# Designing a minibinder for sulfurtransferase TusD

The binder covers a mostly helical surface of sulfurtransferase TusD from Candidatus Lokiarchaeota. Aromatic, leucine and methionine side chains offer nonpolar packing, with lysines along one part of the site and acidic residues along another. All structures and binding effects described here are computed, not measured.

Target sequence: MFLINHYEKINKWYNFKIIGLDLKYLAQKMNEKMTELKKIFTIIIGDGAYTSERPYTMLRFAYTALLEEHKINIFLVEDGVFVGKKNQEPASYDNVGKWMKDVIEEGANVKACGVCMKARGISQDEFIDGIEKTTMNTLVEMCAEADNVLFS

Starting binder, 80 residues: DELFEEEKPEYIMEAAEKAIKAAKKVMKSLKDLPPKERERKAAIIVNALVKFVEEAEKAKSMKELEKAGERFMKRLNQAA

Backbone model:
């Protein structure tokens, strides 16, 4: 009885590993075919999280682009630095903070203008993990490398 | 967590089977799309399955496995 249960667990684990290897191979072949379609997008977000739907729309765009294996840079300027705050709990709007966490998890490179944060009294510890404050030099670099720049 | 680690192969295989079933349903819905759009969406579906398998393999609790499932469904819904 114990040997049968042990064998069954080993067999389940083995089957899971095989499934994973098959999927990774298929993904590799599909992604190699589409490599020339991959682009770099830089998205500049200037509106506050819930003062317009533009930050929400840009994060949805970024999420889909990341799932299609594009590179996404996001730079928060002006009131857009509020988009990066943790613990956002809107009553009626879709949670922009949750979308920001999701795009970071999918690999977005997210930076915030330190001068804009200071002007608004926002400290680093108020930001979602993974967002780094930086300077305009970083924004210039992000735009220079991008295939497309979107200012929202 | 101790019980999860002992039964993990069963939990993750069941979750993988459910994820593959959902992915196949979405994949079938792509058949009438233009070839380039179908290829893009199929890649999203397959990449979502790969990410799920990787996250499920690393899960240390049922809660972490459930979160991996939630992320998978959100990713899959972008292809639907």
């Amino acid at each position: 009885m114990f040997l049968i249960n042990h064998y069954e667990k080993i067999n389940k684990w083995y089957n899971f590993k095989i499934i994973g290897l098959d999927l990774k191979y298929l993904a590799q072949k599909m992604n190699e075919k589409m490599t020339e379609l991959k682009k770099i997008f830089t998205i500049i977000i200037g509106d506050g999280a819930y003062t317009s739907e533009r930050p929400y729309t840009m994060l949805r765009f970024a999420y889909t682009a990341l799932l299609e294996e594009h590179k996404i840079n996001i730079f928060l300027v002006e009131d857009g630095v509020f988009v990066g705050k943790k613990n956002q709990e809107p009553a009626s709007y879709d949670n922009v903070g949750k979308w920001m966490k999701d795009v970071i998890e999918e690999g977005a490179n997210v930076k915030a203008c330190g001068v804009c944060m200071k002007a608004r009294g926002i400290s680093q510890d108020e930001f979602i993990d993974g967002i780094e404050k930086t300077t305009m030099n970083t924004l210039v670099e992000m735009c220079a490398e991008a295939d497309n720049v979107l200012f929202s | 967590d101790e019980l999860f680690e002992e039964e993990k192969p069963e939990y993750i295989m069941e979750a993988a089977e459910k994820a593959i079933k959902a992915a196949k349903k979405v994949m079938k819905s792509l058949k009438d799309l233009p070839p380039k759009e179908r290829e893009r969406k199929a890649a999203i579906i397959v990449n979502a399955l790969v990410k799920f398998v990787e996250e499920a393999e690393k899960a240390k609790s049922m809660k972490e496995l459930e979160k991996a499932g939630e992320r998978f469904m959100k990713r899959l819904n972008q292809a639907a």

Binder helix 1 lies against target W13 and F16, helix 2 crosses target L23 and M30, and helix 3 meets target Y63, L67 and the acidic patch of D102, E105 and E106. Each variant is made from, and compared with, the incumbent, the best design so far. Mutations are always in the binder and carry forward only when a variant becomes the incumbent.

## 1. Q78H

Should I expect Q78H to leave binding intact, or change it?

Result: Leave it about intact, by prediction. In helix 3, Q78 rests against target Y63 and L67 and hydrogen-bonds to target T64. Histidine touches all three without the hydrogen bond, suggesting that bond is dispensable here. The starting design remains the incumbent.

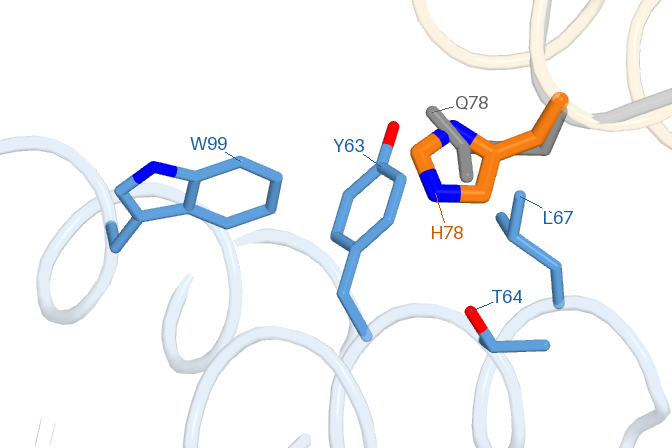
Q78H beside target Y63, T64, L67 and W99, with the old side chain gray, the new one orange and target residues blue. These views use one predicted model apiece and draw its polar contacts as dashes; only those that persist from model to model count as bonds in the text.

## 2. E39R and R75Q

Do E39R and R75Q leave predicted binding unchanged?

Result: No, predicted binding goes down. Position 39 only grazes the target with either side chain. Q75 stays against target L67, but a neutral hydrogen bond replaces the salt bridge to target E106. Losing that charge pair is the likelier cause, though neither mutation is tested alone.

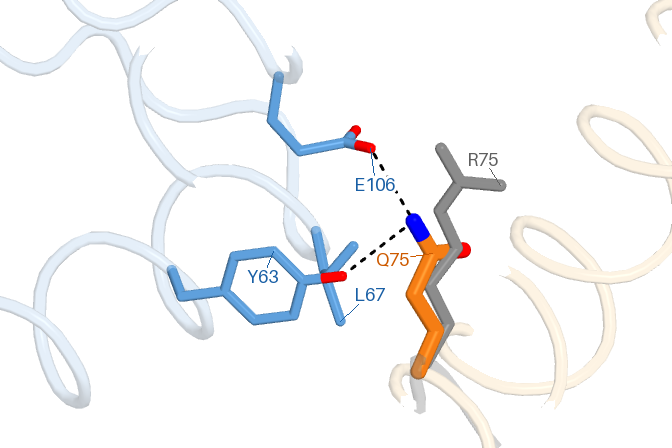
R75Q beside target Y63, L67 and E106.

## 3. I44F and L49A

What is the expected binding consequence of I44F with L49A?

Result: Reduced binding in the model. In helix 2, position 44 still meets target L67 and E68, and position 49 still meets target L23. Some contacts form elsewhere, but binder N47 loses its hydrogen bond to target E69. Phenylalanine may be too bulky, or alanine may cover the leucine too thinly.

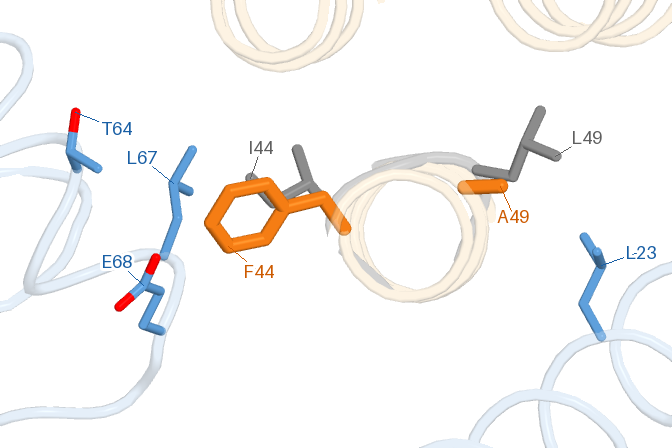
I44F and L49A beside target L23, T64, L67 and E68.

## 4. I12V and V50A

If I introduce I12V and V50A, what happens to binding?

Result: Predicted binding stays about level. V12 keeps isoleucine's contacts with target W13 and F16, while A50 retains target L23 but lets go of target K24. Smaller side chains seem tolerated at both positions.

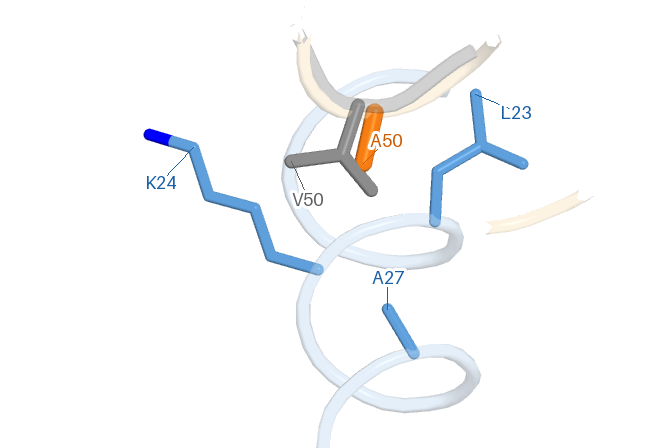
V50A beside target L23, K24 and A27.

## 5. K28A

Would K28A be predicted to mature affinity?

Result: No, computed affinity stays essentially flat. Neither lysine nor alanine at this helix 1 position makes a lasting contact with the target, which probably explains the indifference.

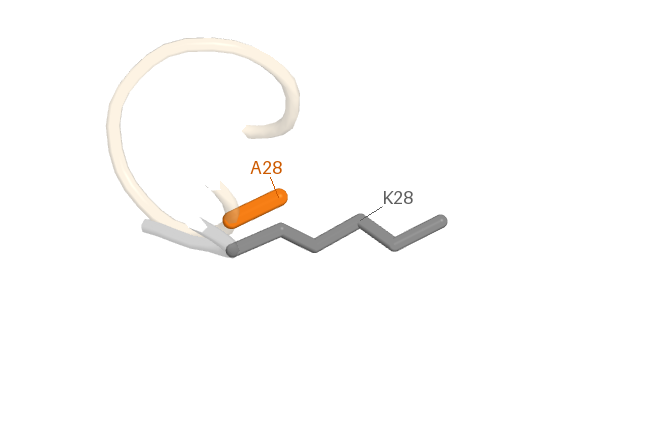
K28A, with no target residue near enough to draw.

## 6. E39M and R75W

Should I expect E39M and R75W to leave binding intact, or change it?

Result: The prediction is a change for the worse. M39 settles against target M30. W75 keeps target L67 and hydrogen-bonds to target Y63, but cannot form arginine's salt bridge to target E106. Although binder R71 picks up that glutamate, this result and variant 2 both suggest that position 75 prefers arginine. Both also alter E39, so the blame is uncertain.

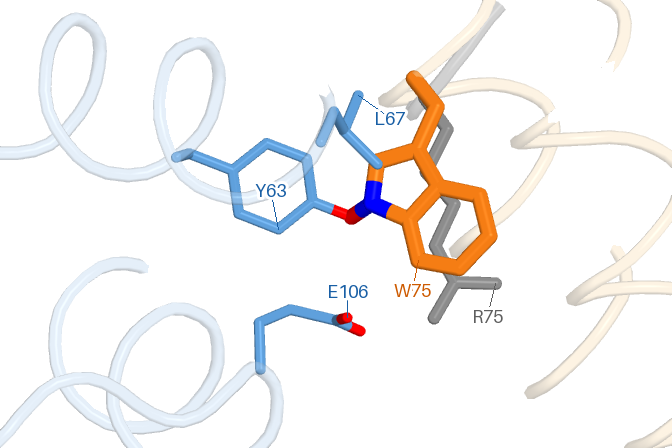
R75W beside target Y63, L67 and E106.

## 7. A16L

Does A16L leave predicted binding unchanged?

Result: Yes, roughly unchanged in the model. Leucine keeps alanine's contact with target F16 and extends from helix 1 to target I19. The added packing brings no clear benefit in this design.

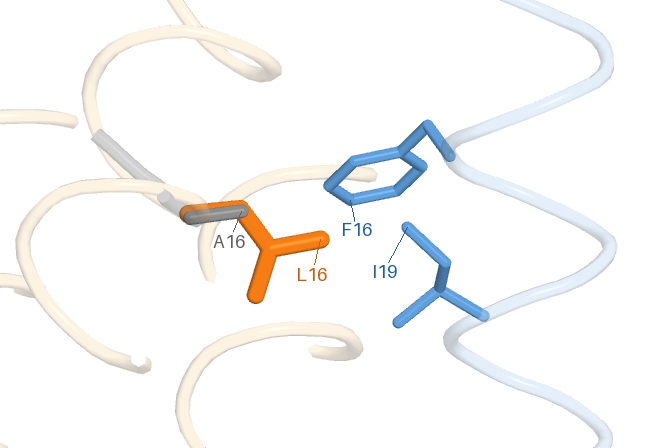
A16L beside target F16 and I19.

## 8. I12A, A43F and Q78H

What is the expected binding consequence of I12A, A43F and Q78H?

Result: Enhanced predicted binding, and all three enter the new incumbent. Where A43 hardly reaches the target, F43 lies against target M30, N31, M34 and E69. Flexible methionines make good partners for an aromatic ring. A12 keeps target F16 but loses target W13, which binder K8 now touches, and H78 preserves glutamine's contacts. The ring is a plausible source of the gain, but this variant does not isolate it.

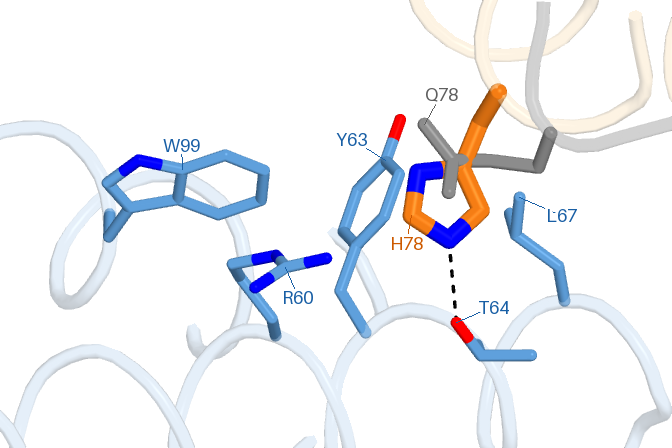
Q78H beside target R60, Y63, T64, L67 and W99.

## 9. I20N and K74E

If I introduce I20N and K74E, what happens to binding?

Result: Predicted binding falls sharply. N20 gives up a marginal contact with target I19. E74 loses lysine's packing on target Y63 and its salt bridge to target D102, and now sets a negative charge beside that aspartate. Repulsion probably contributes, despite a new salt bridge to target K98.

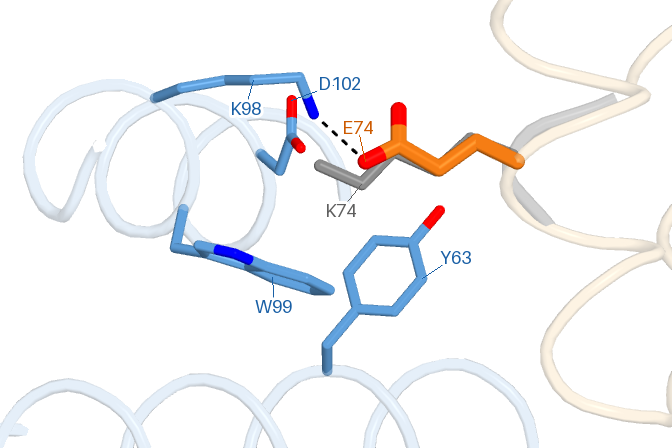
K74E beside target Y63, K98, W99 and D102.

## 10. I44V and V50A

Would I44V with V50A be predicted to mature affinity?

Result: Yes, computed affinity rises, and both join the incumbent. V44 retains target L67 and E68, while A50 keeps target L23 and releases target K24, as does binder E54. Binder F43 and N47 now reach target A27, and binder K51 adds a salt bridge to target E69. Smaller side chains may let helix 2 seat better, though V50A brought no gain alongside I12V in variant 4.

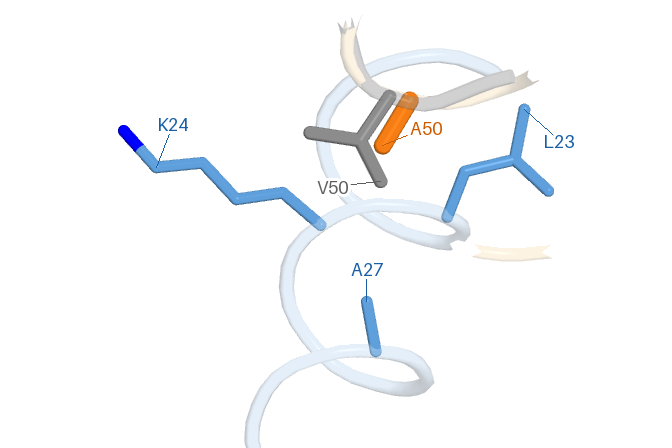
V50A beside target L23, K24 and A27.

## 11. L49H, K51Y and K74R

Should I expect L49H, K51Y and K74R to leave binding intact, or change it?

Result: Expect a large change for the worse. H49 hydrogen-bonds to the backbone of target F16 and G20, but puts a polar ring on a nonpolar surface. Y51 trades salt bridges with target E69 and E106 for a hydrogen bond to the former. R74 pairs with target D102 and E105 but leaves target Y63 and W99. The new polar contacts apparently fail to repay these costs.

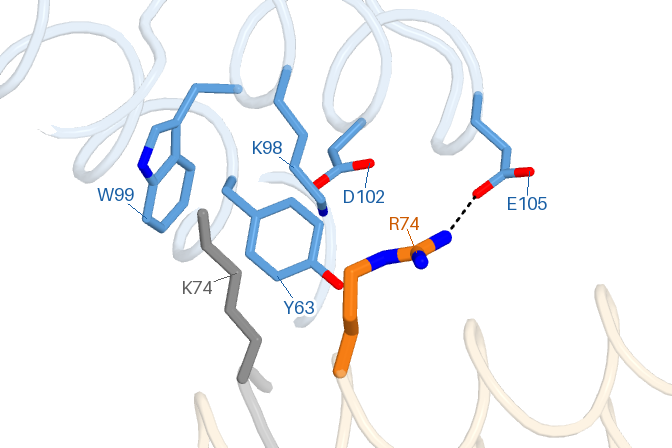
K74R beside target Y63, K98, W99, D102 and E105.

## 12. E10R, E39T and V46A

Do E10R, E39T and V46A leave predicted binding unchanged?

Result: No, predicted binding drops steeply. Reversing the charge at position 10 removes a salt bridge to target K12, and T39 loses glutamate's contact with target M34. A46 still touches target L26 but falls short of target A27 and M30. Lost charge pairing and lost packing may both matter.

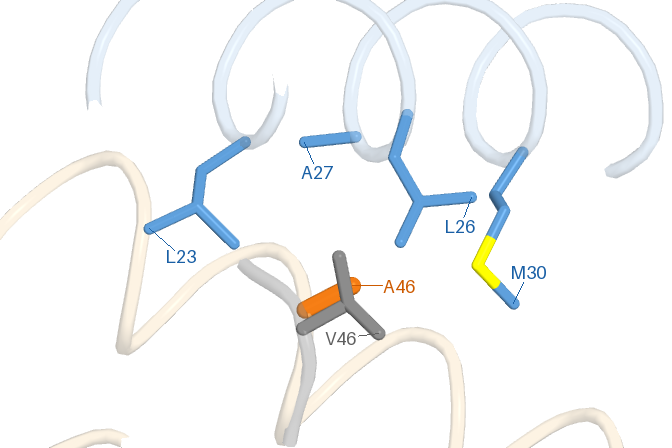
V46A beside target L23, L26, A27 and M30.

## 13. V46M

What is the expected binding consequence of V46M?

Result: Reduced binding is predicted. Methionine keeps target L26 and M30, but both it and binder F43 lose target A27. This single mutation suggests that compact, branched valine fits here better than a longer chain.

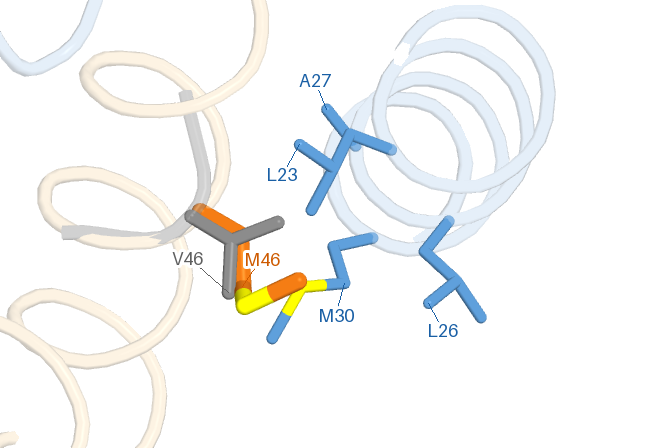
V46M beside target L23, L26, A27 and M30.

## 14. F43K and E55A

If I introduce F43K and E55A, what happens to binding?

Result: Modelled binding decreases. K43 keeps target M30, N31 and M34 and forms a salt bridge to target E69, but loses target A27 and E68. Position 55 has no persistent target contact either way, so the missing ring is the likelier explanation.

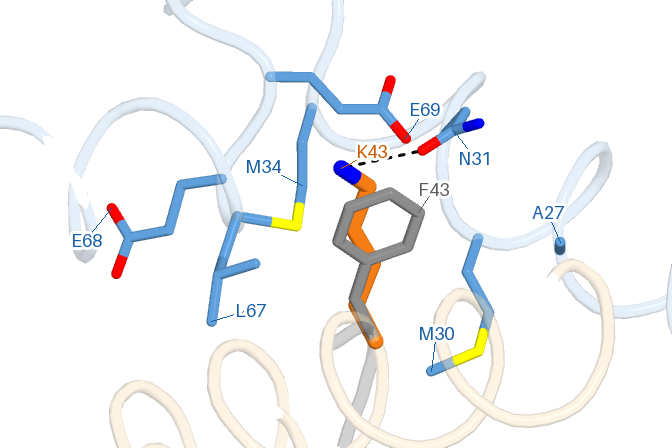
F43K beside target A27, M30, N31, M34, L67, E68 and E69.

## 15. A16L

Would A16L be predicted to mature the current incumbent's affinity?

Result: Yes, computed affinity improves, and L16 joins the incumbent. Leucine again adds target I19 to the contact with target F16. Binder E54 and E57 engage target K24, while binder F43 and N47 leave target A27. Leucine's own contacts match those in variant 7, so its value apparently depends on the mutations adopted since.

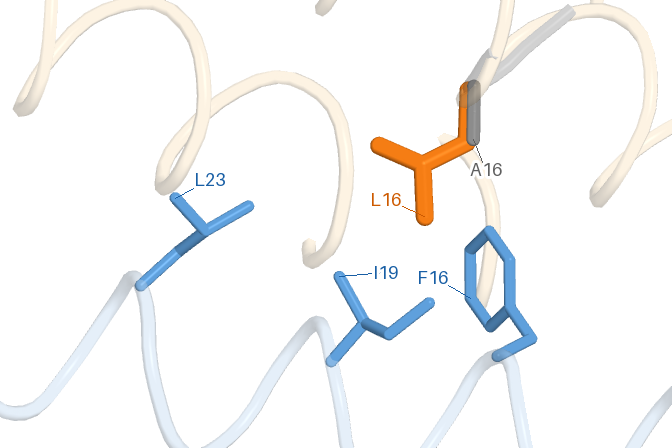
A16L beside target F16, I19 and L23.

## 16. E10D, A12E and F43Y

Should I expect E10D, A12E and F43Y to leave binding intact, or change it?

Result: Predicted binding becomes much worse. D10 pairs with target K9 as well as K12, and Y43 adds a hydrogen bond to target E69 while losing target E68. E12 puts a charge where alanine met target F16, and binder K8 loses target W13. Stripping water from that glutamate could be costly, but the contacts do not settle the cause.

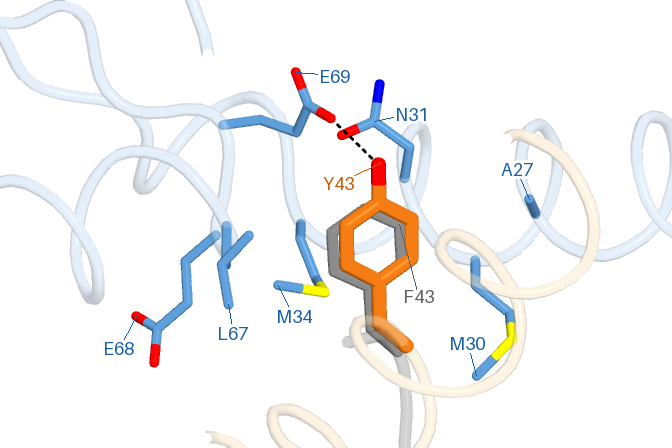
F43Y beside target A27, M30, N31, M34, L67, E68 and E69.

## 17. E54N

Does E54N leave predicted binding unchanged?

Result: Yes, it is predicted to be about the same. Asparagine keeps glutamate's packing against target K24 and adds a hydrogen bond, so a negative charge seems unnecessary here. The incumbent stays.

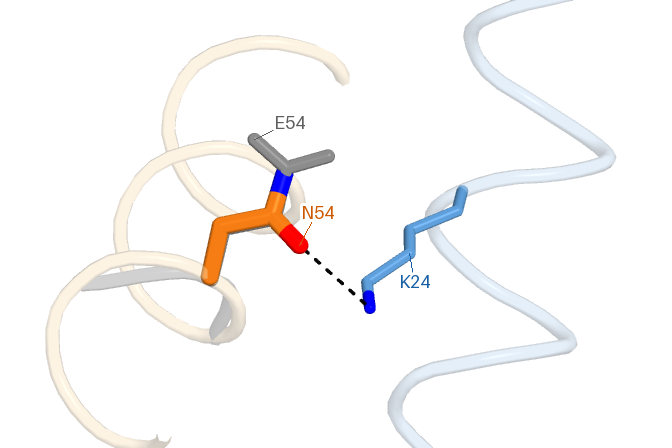
E54N beside target K24.

## The resulting design

The best design is variant 15, whose predicted binding is far better than the start's and whose interface is modelled with confidence. It carries I12A, A16L, A43F, I44V, V50A and Q78H.

Final sequence: DELFEEEKPEYAMEALEKAIKAAKKVMKSLKDLPPKERERKAFVIVNALAKFVEEAEKAKSMKELEKAGERFMKRLNHAA

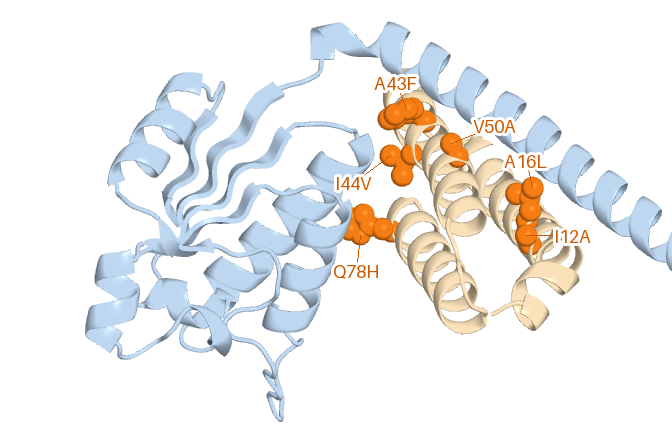
The final complex, with the target pale blue, the binder pale orange and side chains that differ from the start as orange spheres.

## What this target wants

The predictions favor a closely fitted nonpolar face on binder helix 2: phenylalanine at 43 against target M30 and M34, valine at 46 against target L26 and A27, leucine at 49 against target L23, and small side chains at 44 and 50. On helix 1, they favor a small nonpolar residue at 12 and, in this setting, leucine at 16 over target F16 and I19.

Around that face, they favor complementary charges: binder E10 for target K12, and binder K51, K74 and R75 for target E69, D102 and E106, respectively. Binder positions 28, 54 and 78 tolerate the substitutions tried.

They disfavor variants that remove those charges, put polar side chains at 12, 43 or 49, enlarge 44, or resize 46. Most of these lessons rest on combined mutations, so they are less certain than the predicted effects of V46M and A16L alone.